Q: The target is a sulfurtransferase TusA family protein from Streptomyces.

Target sequence: MCAASPAASSDATAPDDSVRAVVDAGGEPWSRILVLLERRRCELPLGSVLELHSANPQVRSSVREWCRLTGSTLLAEEETGDVSAYRIKLPPPPVHGTPTPFPVPKPESP

Starting minibinder: SLEEREERLKEDIRFFRSQAKEAREEIKKTSDPREVEEFIQILIKDERLILERIIALIELRARRQ

The predicted pose of the binder on its target:
């Protein structure tokens, strides 16, 4: 059981944005956090919510840019002491099928 | 506006370049071949994304002539 996923949440409600995975990055620089996020994106169903915990305040802007560039949604950002928790909803499944593991343009034409 | 689109493209390029630079620094520090491969994949993707943005920027600037 994930610490953020109490007994009533994950199995009972389809529209619930409950956290499916927690990535504990400690004080790692952004490039290492990106590797961790990439691994979790590949493991999780599209549209899942993950939570990144980081003690590195310099990555805040990178997390926000990553969310924008990948089409992910930053649902919440909370600080507890020196640790920031970023709750991130991964983009929904693409119409064409294959997700990319990295910041992607939206599947659209202008 | 065209100016706003240009600024977003520049911001994207700066972000991807910074990400790639950091990955190159991590490769120098890393002795684990699996981690090296992961950072190389980041570099390859960043360079592709940078190229796409540069092409878009060139096209946008041509329209502003």
């Amino acid at each position: 059981m994930c610490a953020a996923s109490p007994a009533a949440s994950s199995d009972a409600t389809a529209p619930d944005d409950s956290v499916r995975a927690v990535v504990d990055a400690g004080g790692e620089p952004w490039s290492r956090i990106l590797v961790l996020l990439e691994r979790r994106r590949c493991e999780l169903p599209l549209g899942s919510v993950l939570e990144l915990h980081s003690a590195n305040p310099q990555v805040r802007s990178s997390v926000r840019e990553w969310c924008r560039l990948t089409g992910s949604t930053l649902l919440a950002e909370e600080e507890t002491g020196d640790v920031s928790a970023y709750r991130i909803k991964l983009p929904p499944p693409p119409v064409h099928g294959t997700p990319t593991p990295f910041p992607v343009p939206k599947p659209e034409s202008p | 506006s065209l100016e706003e689109r240009e600024e977003r493209l520049k911001e994207d390029i700066r972000f991807f370049r910074s990400q790639a630079k950091e990955a190159r620094e991590e490769i120098k520090k890393t002795s684990d071949p699996r981690e090296v491969e992961e950072f190389i994949q980041i570099l390859i993707k960043d360079e592709r994304l940078i190229l796409e943005r540069i092409i878009a920027l060139i096209e946008l600037r041509a329209r502003r002539q």

All structures and binding effects discussed here are computed predictions, not measurements.

Suppose the first round swaps in F16Y and L49N. The binder's Phe16, in helix 1, rests on target Leu69, while Leu49, in helix 2, has no steady target contact. Is that an upgrade?

A: Yes, a predicted upgrade, and this becomes the current lead. Tyr16 still rests on Leu69, and Asn49 makes no lasting contact either. The contacts don't explain the gain, and neither substitution can be credited alone.

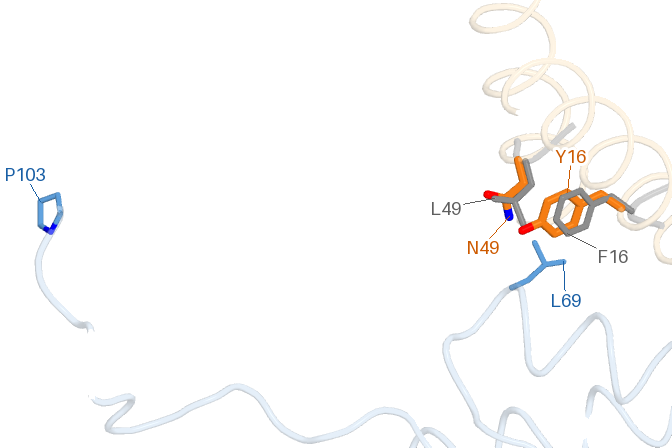
F16Y and L49N with target Leu69 and Pro103; in close-ups, old side chains are gray, new ones orange and target residues blue. Here and below, any dashes link polar atoms that lie close in one sampled model; a bond that most other predictions lack is treated as absent in the text.

Q: The binder's loop residue Thr30 hydrogen-bonds to target Arg32, and its Glu38, in helix 2, touches target Val35 and forms a salt bridge with Arg39. Does T30N with E38T help or hurt?

A: It hurts badly in the prediction, so the current lead stays. No reliable binding arrangement emerges. Threonine is short and uncharged, so losing the salt bridge is a plausible cause, though the loop change may contribute.

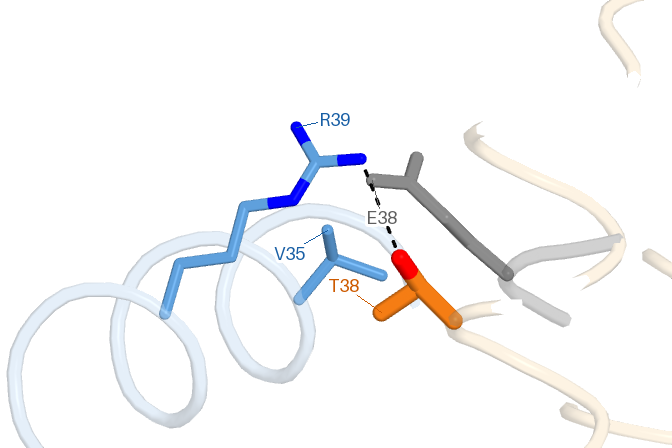
E38T with target Val35 and Arg39.

Q: In binder helix 1, Glu11 grazes target Arg68 and Glu26 forms a salt bridge with target Arg32. Is E11F with E26M a gain, a loss or neutral?

A: A large predicted loss, with no convincing placement on the target. Both substitutions put hydrophobic groups where acids lay near arginines, which probably weakens the charge match.

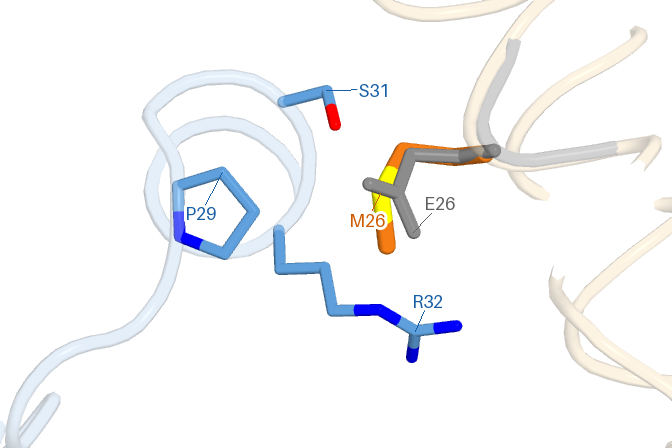
E26M laid onto the earlier pose, with target Pro29, Ser31 and Arg32.

Q: Binder Glu22, in helix 1, lies against target Trp30 and Ser31 and hydrogen-bonds to their backbone. Binder Ile42, in helix 2, sits on target Leu34 and Val35. Would E22D with I42T be an upgrade?

A: No, a steep computed downgrade that leaves the binder's position uncertain. Aspartate may be too short to reach that backbone, while threonine brings less bulk and a polar hydroxyl to a hydrophobic patch. Either could be responsible.

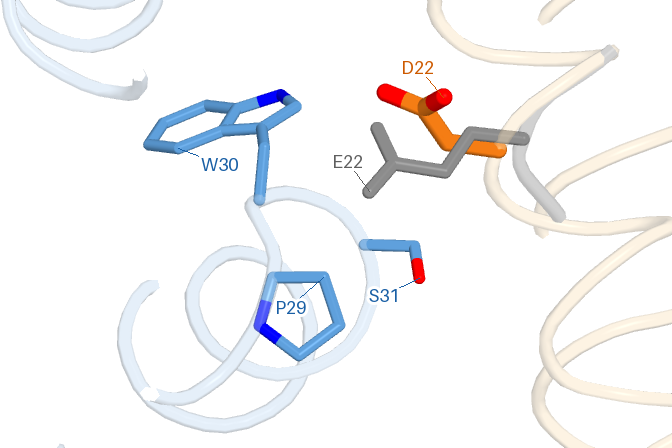
E22D laid onto the earlier pose, with target Pro29, Trp30 and Ser31.

Q: Does A23T with E26Q help or hurt? Binder Ala23, in helix 1, only brushes target Ser31, and Glu26 pairs with target Arg32.

A: Neither: predicted binding is about the same, and the pair is not kept. Thr23 hydrogen-bonds to Ser31, Gln26 leans on target Pro29 instead of bridging to Arg32, and binder Glu22 stops packing against target Trp30. The new contacts may roughly offset the lost ones.

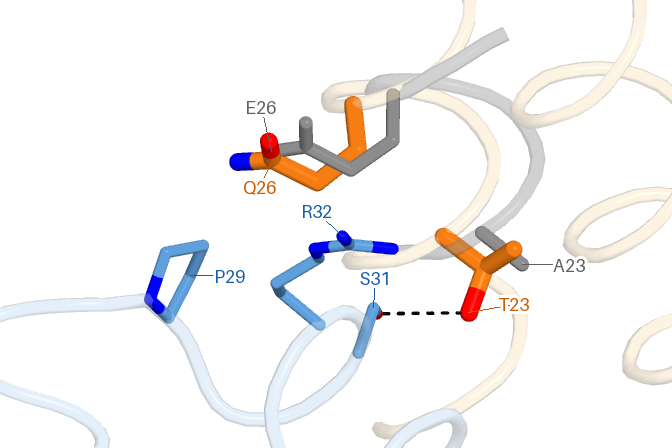
E26Q and A23T with target Pro29, Ser31 and Arg32.

Q: Now E26Q comes with I42V, changing the binder's Glu26 at target Arg32 and its Ile42 at target Leu34 and Val35. Gain, loss or neutral?

A: A heavy modelled loss, without a dependable complex. Since E26Q is tolerated beside A23T, suspicion falls on valine, which has one carbon fewer to cover the hydrophobic patch. But Thr23 may have been compensating for Gln26, and it is absent here.

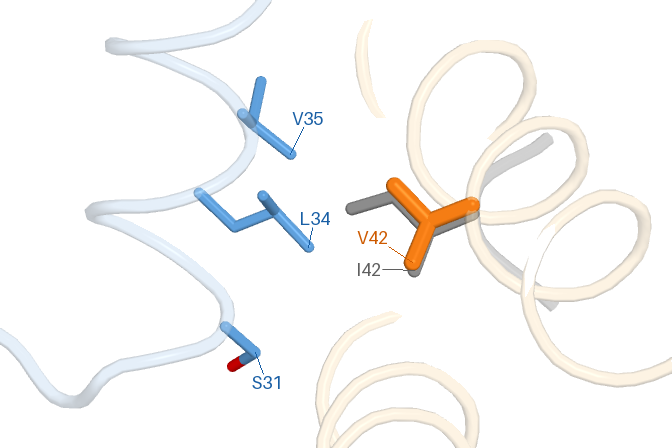
I42V with target Ser31, Leu34 and Val35.

Q: Binder Glu35, in helix 2, also forms a salt bridge with target Arg32. Suppose E35A goes in alone. Is that an upgrade?

A: No, a large predicted downgrade, and the binder finds no clear seat. This time one substitution is responsible. Alanine has neither the charge nor the reach to pair with Arg32, which suggests that this bridge matters.

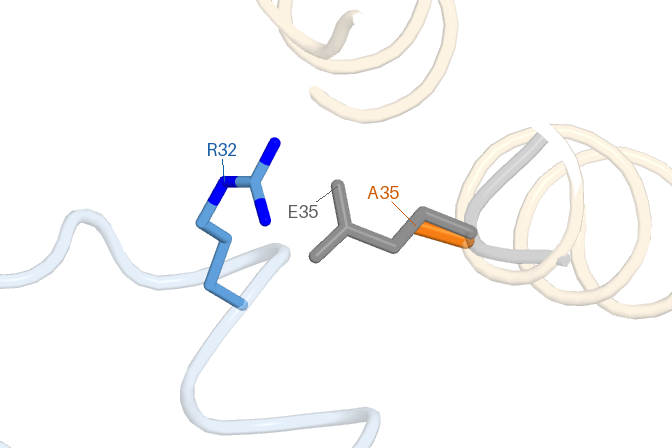
E35A laid onto the earlier pose, with target Arg32.

Q: Does E35P, replacing that same partner of target Arg32, help or hurt?

A: It is predicted to hurt severely, again with no trustworthy placement. Proline can disturb a helix, but helix-friendly alanine also fails here, so the missing carboxylate is the simpler explanation for both.

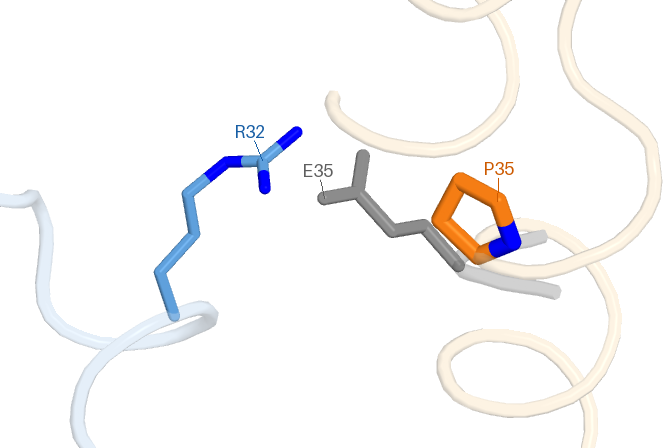
E35P laid onto the earlier pose, with target Arg32.

Q: Binder Gln19, in helix 1, hydrogen-bonds to target Trp30 and packs against it and Leu34. Binder Phe39, in helix 2, covers target Ser31, Arg32 and Val35. How would you label Q19K with F39Y: gain, loss or neutral?

A: A large computed loss, with the binding arrangement unresolved. Lysine cannot accept a hydrogen bond as an amide can, and it brings positive charge toward an arginine-rich face. Tyrosine's hydroxyl might also crowd the packing.

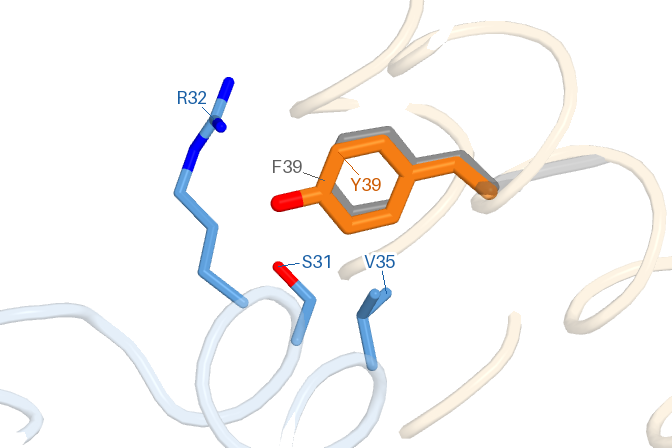
F39Y laid onto the earlier pose, with target Ser31, Arg32 and Val35.

Q: Suppose Q19W and F39W replace the same binder residues, the amide at target Trp30 and the ring over target Val35. An upgrade?

A: No, a sharp downgrade in the prediction, which settles on no clear complex. Tryptophan offers more hydrophobic surface but needs room, and one or both sites may be too tight for it.

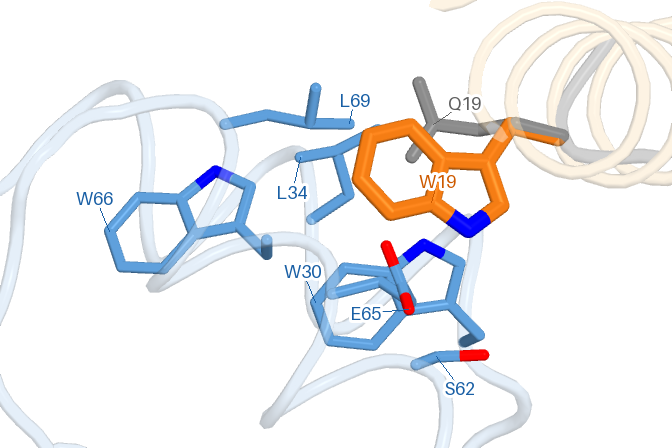
Q19W laid onto the earlier pose, with target Trp30, Leu34, Ser62, Glu65, Trp66 and Leu69.

Q: Does E22S with E26Y help or hurt? Binder Glu22 reaches the target backbone at Trp30 and Ser31, and Glu26 bridges to target Arg32.

A: It is expected to hurt greatly, and no firm placement results. Serine is probably too short for those hydrogen bonds, and tyrosine cannot form the salt bridge. Together they strip two negative charges from the neighborhood of Arg32.

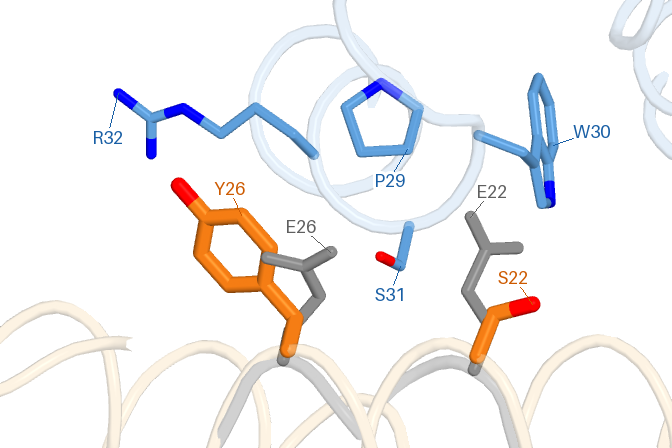
E22S and E26Y with target Pro29, Trp30, Ser31 and Arg32.

Q: Binder Gln19 and Glu22 both hydrogen-bond to target Trp30, the latter to its backbone. Label Q19K with E22L as gain, loss or neutral.

A: A major predicted loss, with no credible bound arrangement. Leucine's side chain cannot hydrogen-bond, and the pair makes the binder more positive. Both variants carrying Lys19 fare poorly, although neither isolates it.

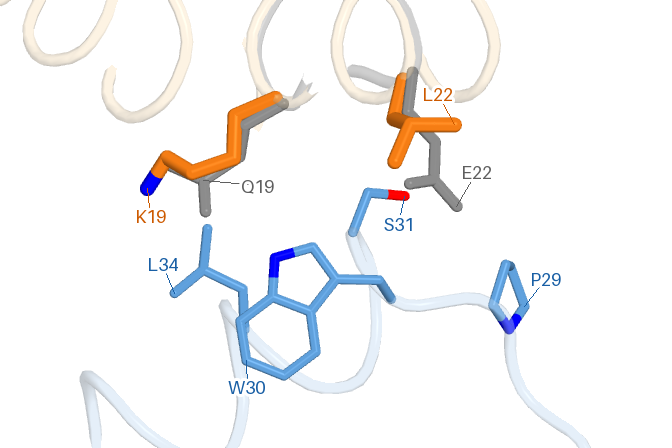
Q19K and E22L laid onto the earlier pose, with target Pro29, Trp30, Ser31 and Leu34.

Q: Binder Asp12, in helix 1, forms a salt bridge with target Arg68, and Gln19 meets target Trp30 and Leu34. Would D12A with Q19N be an upgrade?

A: Yes, a large predicted upgrade, and both join the current lead. Ala12 packs against target Leu69, while Asn19 keeps the Trp30 hydrogen bond and the Leu34 contact. Elsewhere, binder Glu26 gains packing and a hydrogen bond with target Ser31, and binder Ile42 reaches target Glu38. Binder Glu22 loses its packing on Trp30 and Ser31 and its bond to the Trp30 backbone.

The smaller side chains may let the helices settle more favorably. Removing Asp12, which lies near target Glu65 in the starting design, may also ease repulsion. The credit cannot be divided between the two.

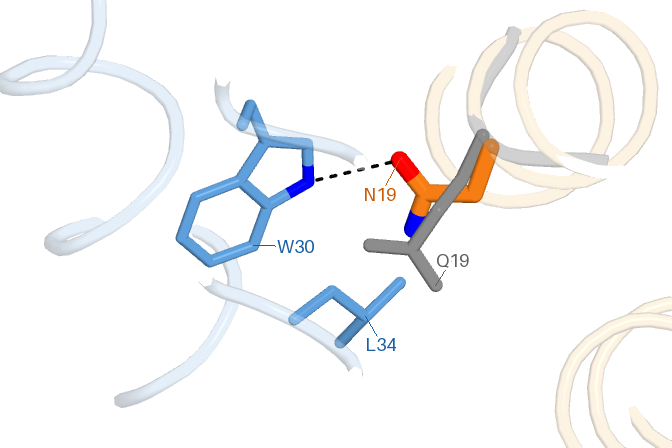
Q19N with target Trp30 and Leu34, the old binder laid onto the new pose.

Q: Binder Ala12 now touches target Leu69, and Phe15, a helical turn along, nestles among target Trp30, Ser62, Glu65, Trp66 and Leu69. Does A12K with F15L help or hurt?

A: It hurts badly, according to a prediction that no longer places the binder reliably. Leucine probably fills this partly aromatic site less well than a flat ring, and lysine may be repelled by target Arg68.

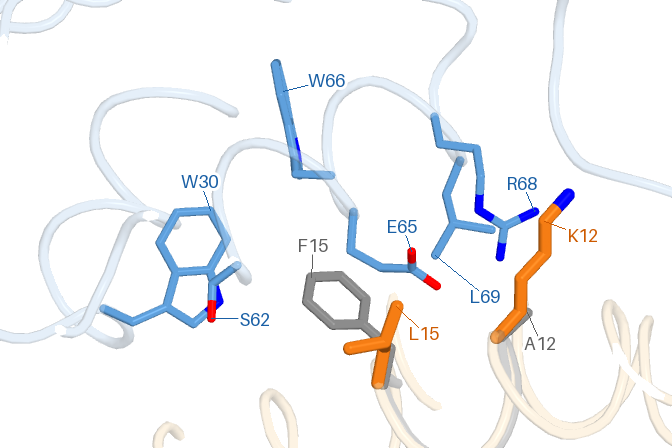
F15L and A12K laid onto the earlier pose, with target Trp30, Ser62, Glu65, Trp66, Arg68 and Leu69.

Q: Binder Asn19 contacts target Trp30 and Leu34, and binder Glu38 contacts target Val35 and Arg39. Is N19D with E38Q a gain, a loss or neutral?

A: A large modelled loss, with no well-defined complex. Shapes and net charge hardly change, so the location of the charge probably matters. Aspartate is costly to bury beside hydrophobic residues, and glutamine cannot keep the salt bridge to Arg39.

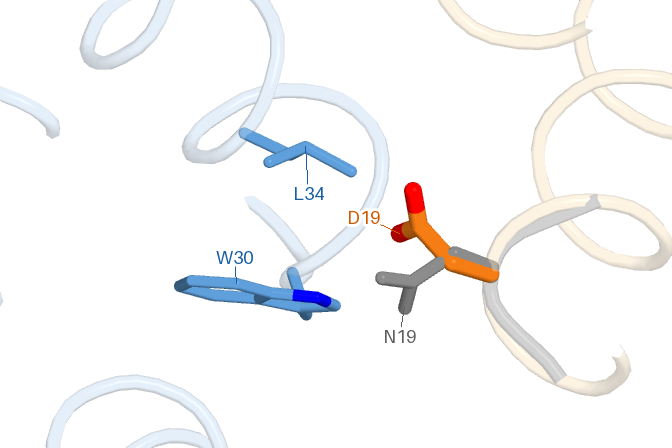
N19D laid onto the earlier pose, with target Trp30 and Leu34.

Q: Suppose F39V alone replaces the binder ring lying across target Ser31, Arg32 and Val35. Is that an upgrade?

A: No, a severe computed downgrade, and the placement becomes unreliable. Valine is hydrophobic but likely too small to span that surface. Its branching near the backbone also suits a helix less well.

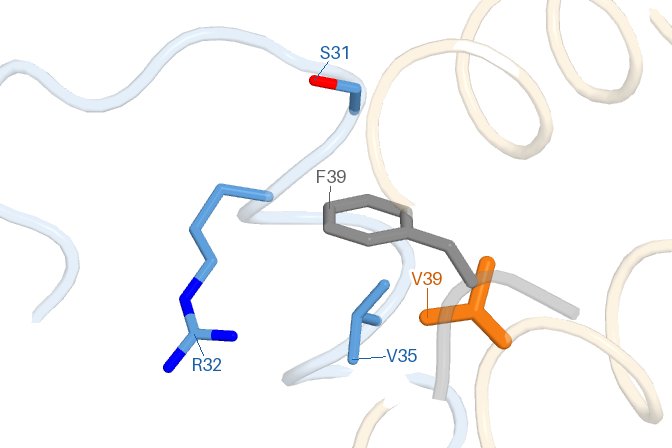
F39V with target Ser31, Arg32 and Val35.

Q: Binder Glu26 now engages target Ser31 as well as Arg32, and binder Thr30 hydrogen-bonds to that arginine. Does E26M with T30V help or hurt?

A: It hurts predicted binding, though less drastically. Met26 only skims Ser31 and Arg32, and Val30 has no steady target contact. The replacements are similar in size to the originals, so the lost hydrogen bonds and salt bridge are the likely cost.

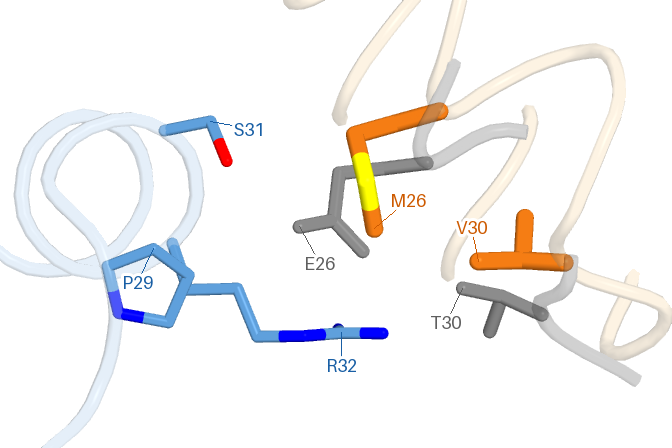
E26M and T30V with target Pro29, Ser31 and Arg32.

Q: Binder Asp46, in helix 2, has no consistent contact with the target. Label D46Q as gain, loss or neutral.

A: A predicted gain, and it enters the current lead. Gln46 lightly brushes target Leu34. A longer, neutral side chain may suit that hydrophobic edge, and glutamine favors helices more than aspartate does, but so faint a contact explains little by itself.

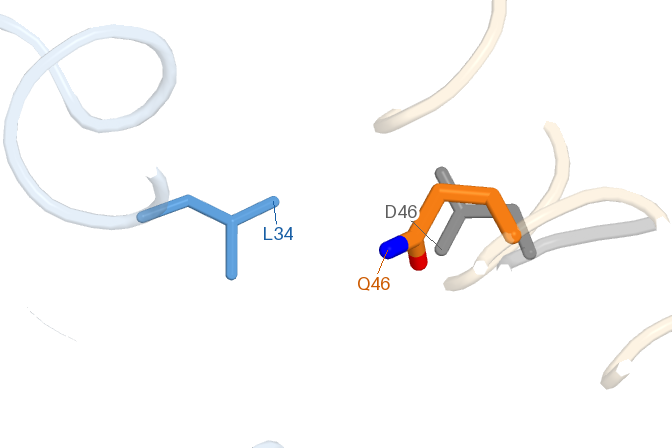
D46Q with target Leu34.

Q: Which design comes out best overall?

A: The one carrying D12A, F16Y, Q19N, D46Q and L49N. It is predicted to bind far better than the start, with a confidently modelled interface.

Final sequence: SLEEREERLKEAIRFYRSNAKEAREEIKKTSDPREVEEFIQILIKQERNILERIIALIELRARRQ

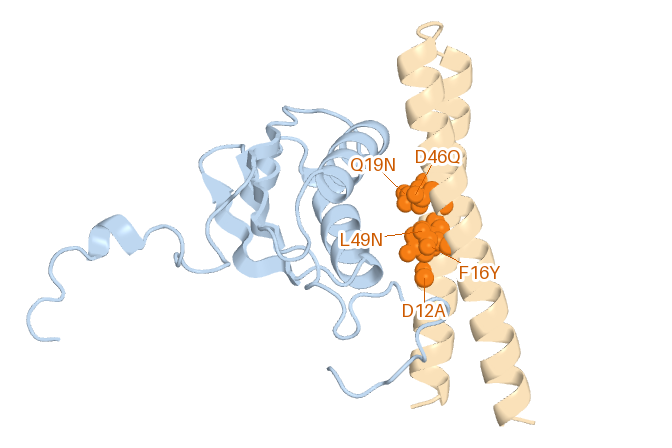
The whole final complex, with the target pale blue, the binder pale orange and side chains that differ from the start as orange spheres.

Q: What does this target want from a binder?

A: The predictions favor a hydrophobic center: binder Phe15 among target Trp30, Trp66 and Leu69, binder Phe39 over target Arg32 and Val35, and binder Ile42 on target Leu34 and Val35. They also favor a small Ala12 and aromatic Tyr16 beside target Leu69, a compact neutral Asn19 bonding to target Trp30, and glutamine over aspartate at binder position 46.

Around that center, they favor matched charges. Binder Glu26 and Glu35 pair with target Arg32, binder Glu38 with target Arg39, and binder Lys45, which is never varied, with target Glu38.

The clearest things to avoid in the binder are removing the acid at position 35 and shrinking Phe39 to valine, since single substitutions show both. Paired substitutions argue, less directly, against smaller side chains at 15 or 42, charge or bulk at 19, hydrophobic residues at 26 and loss of the acid at 38.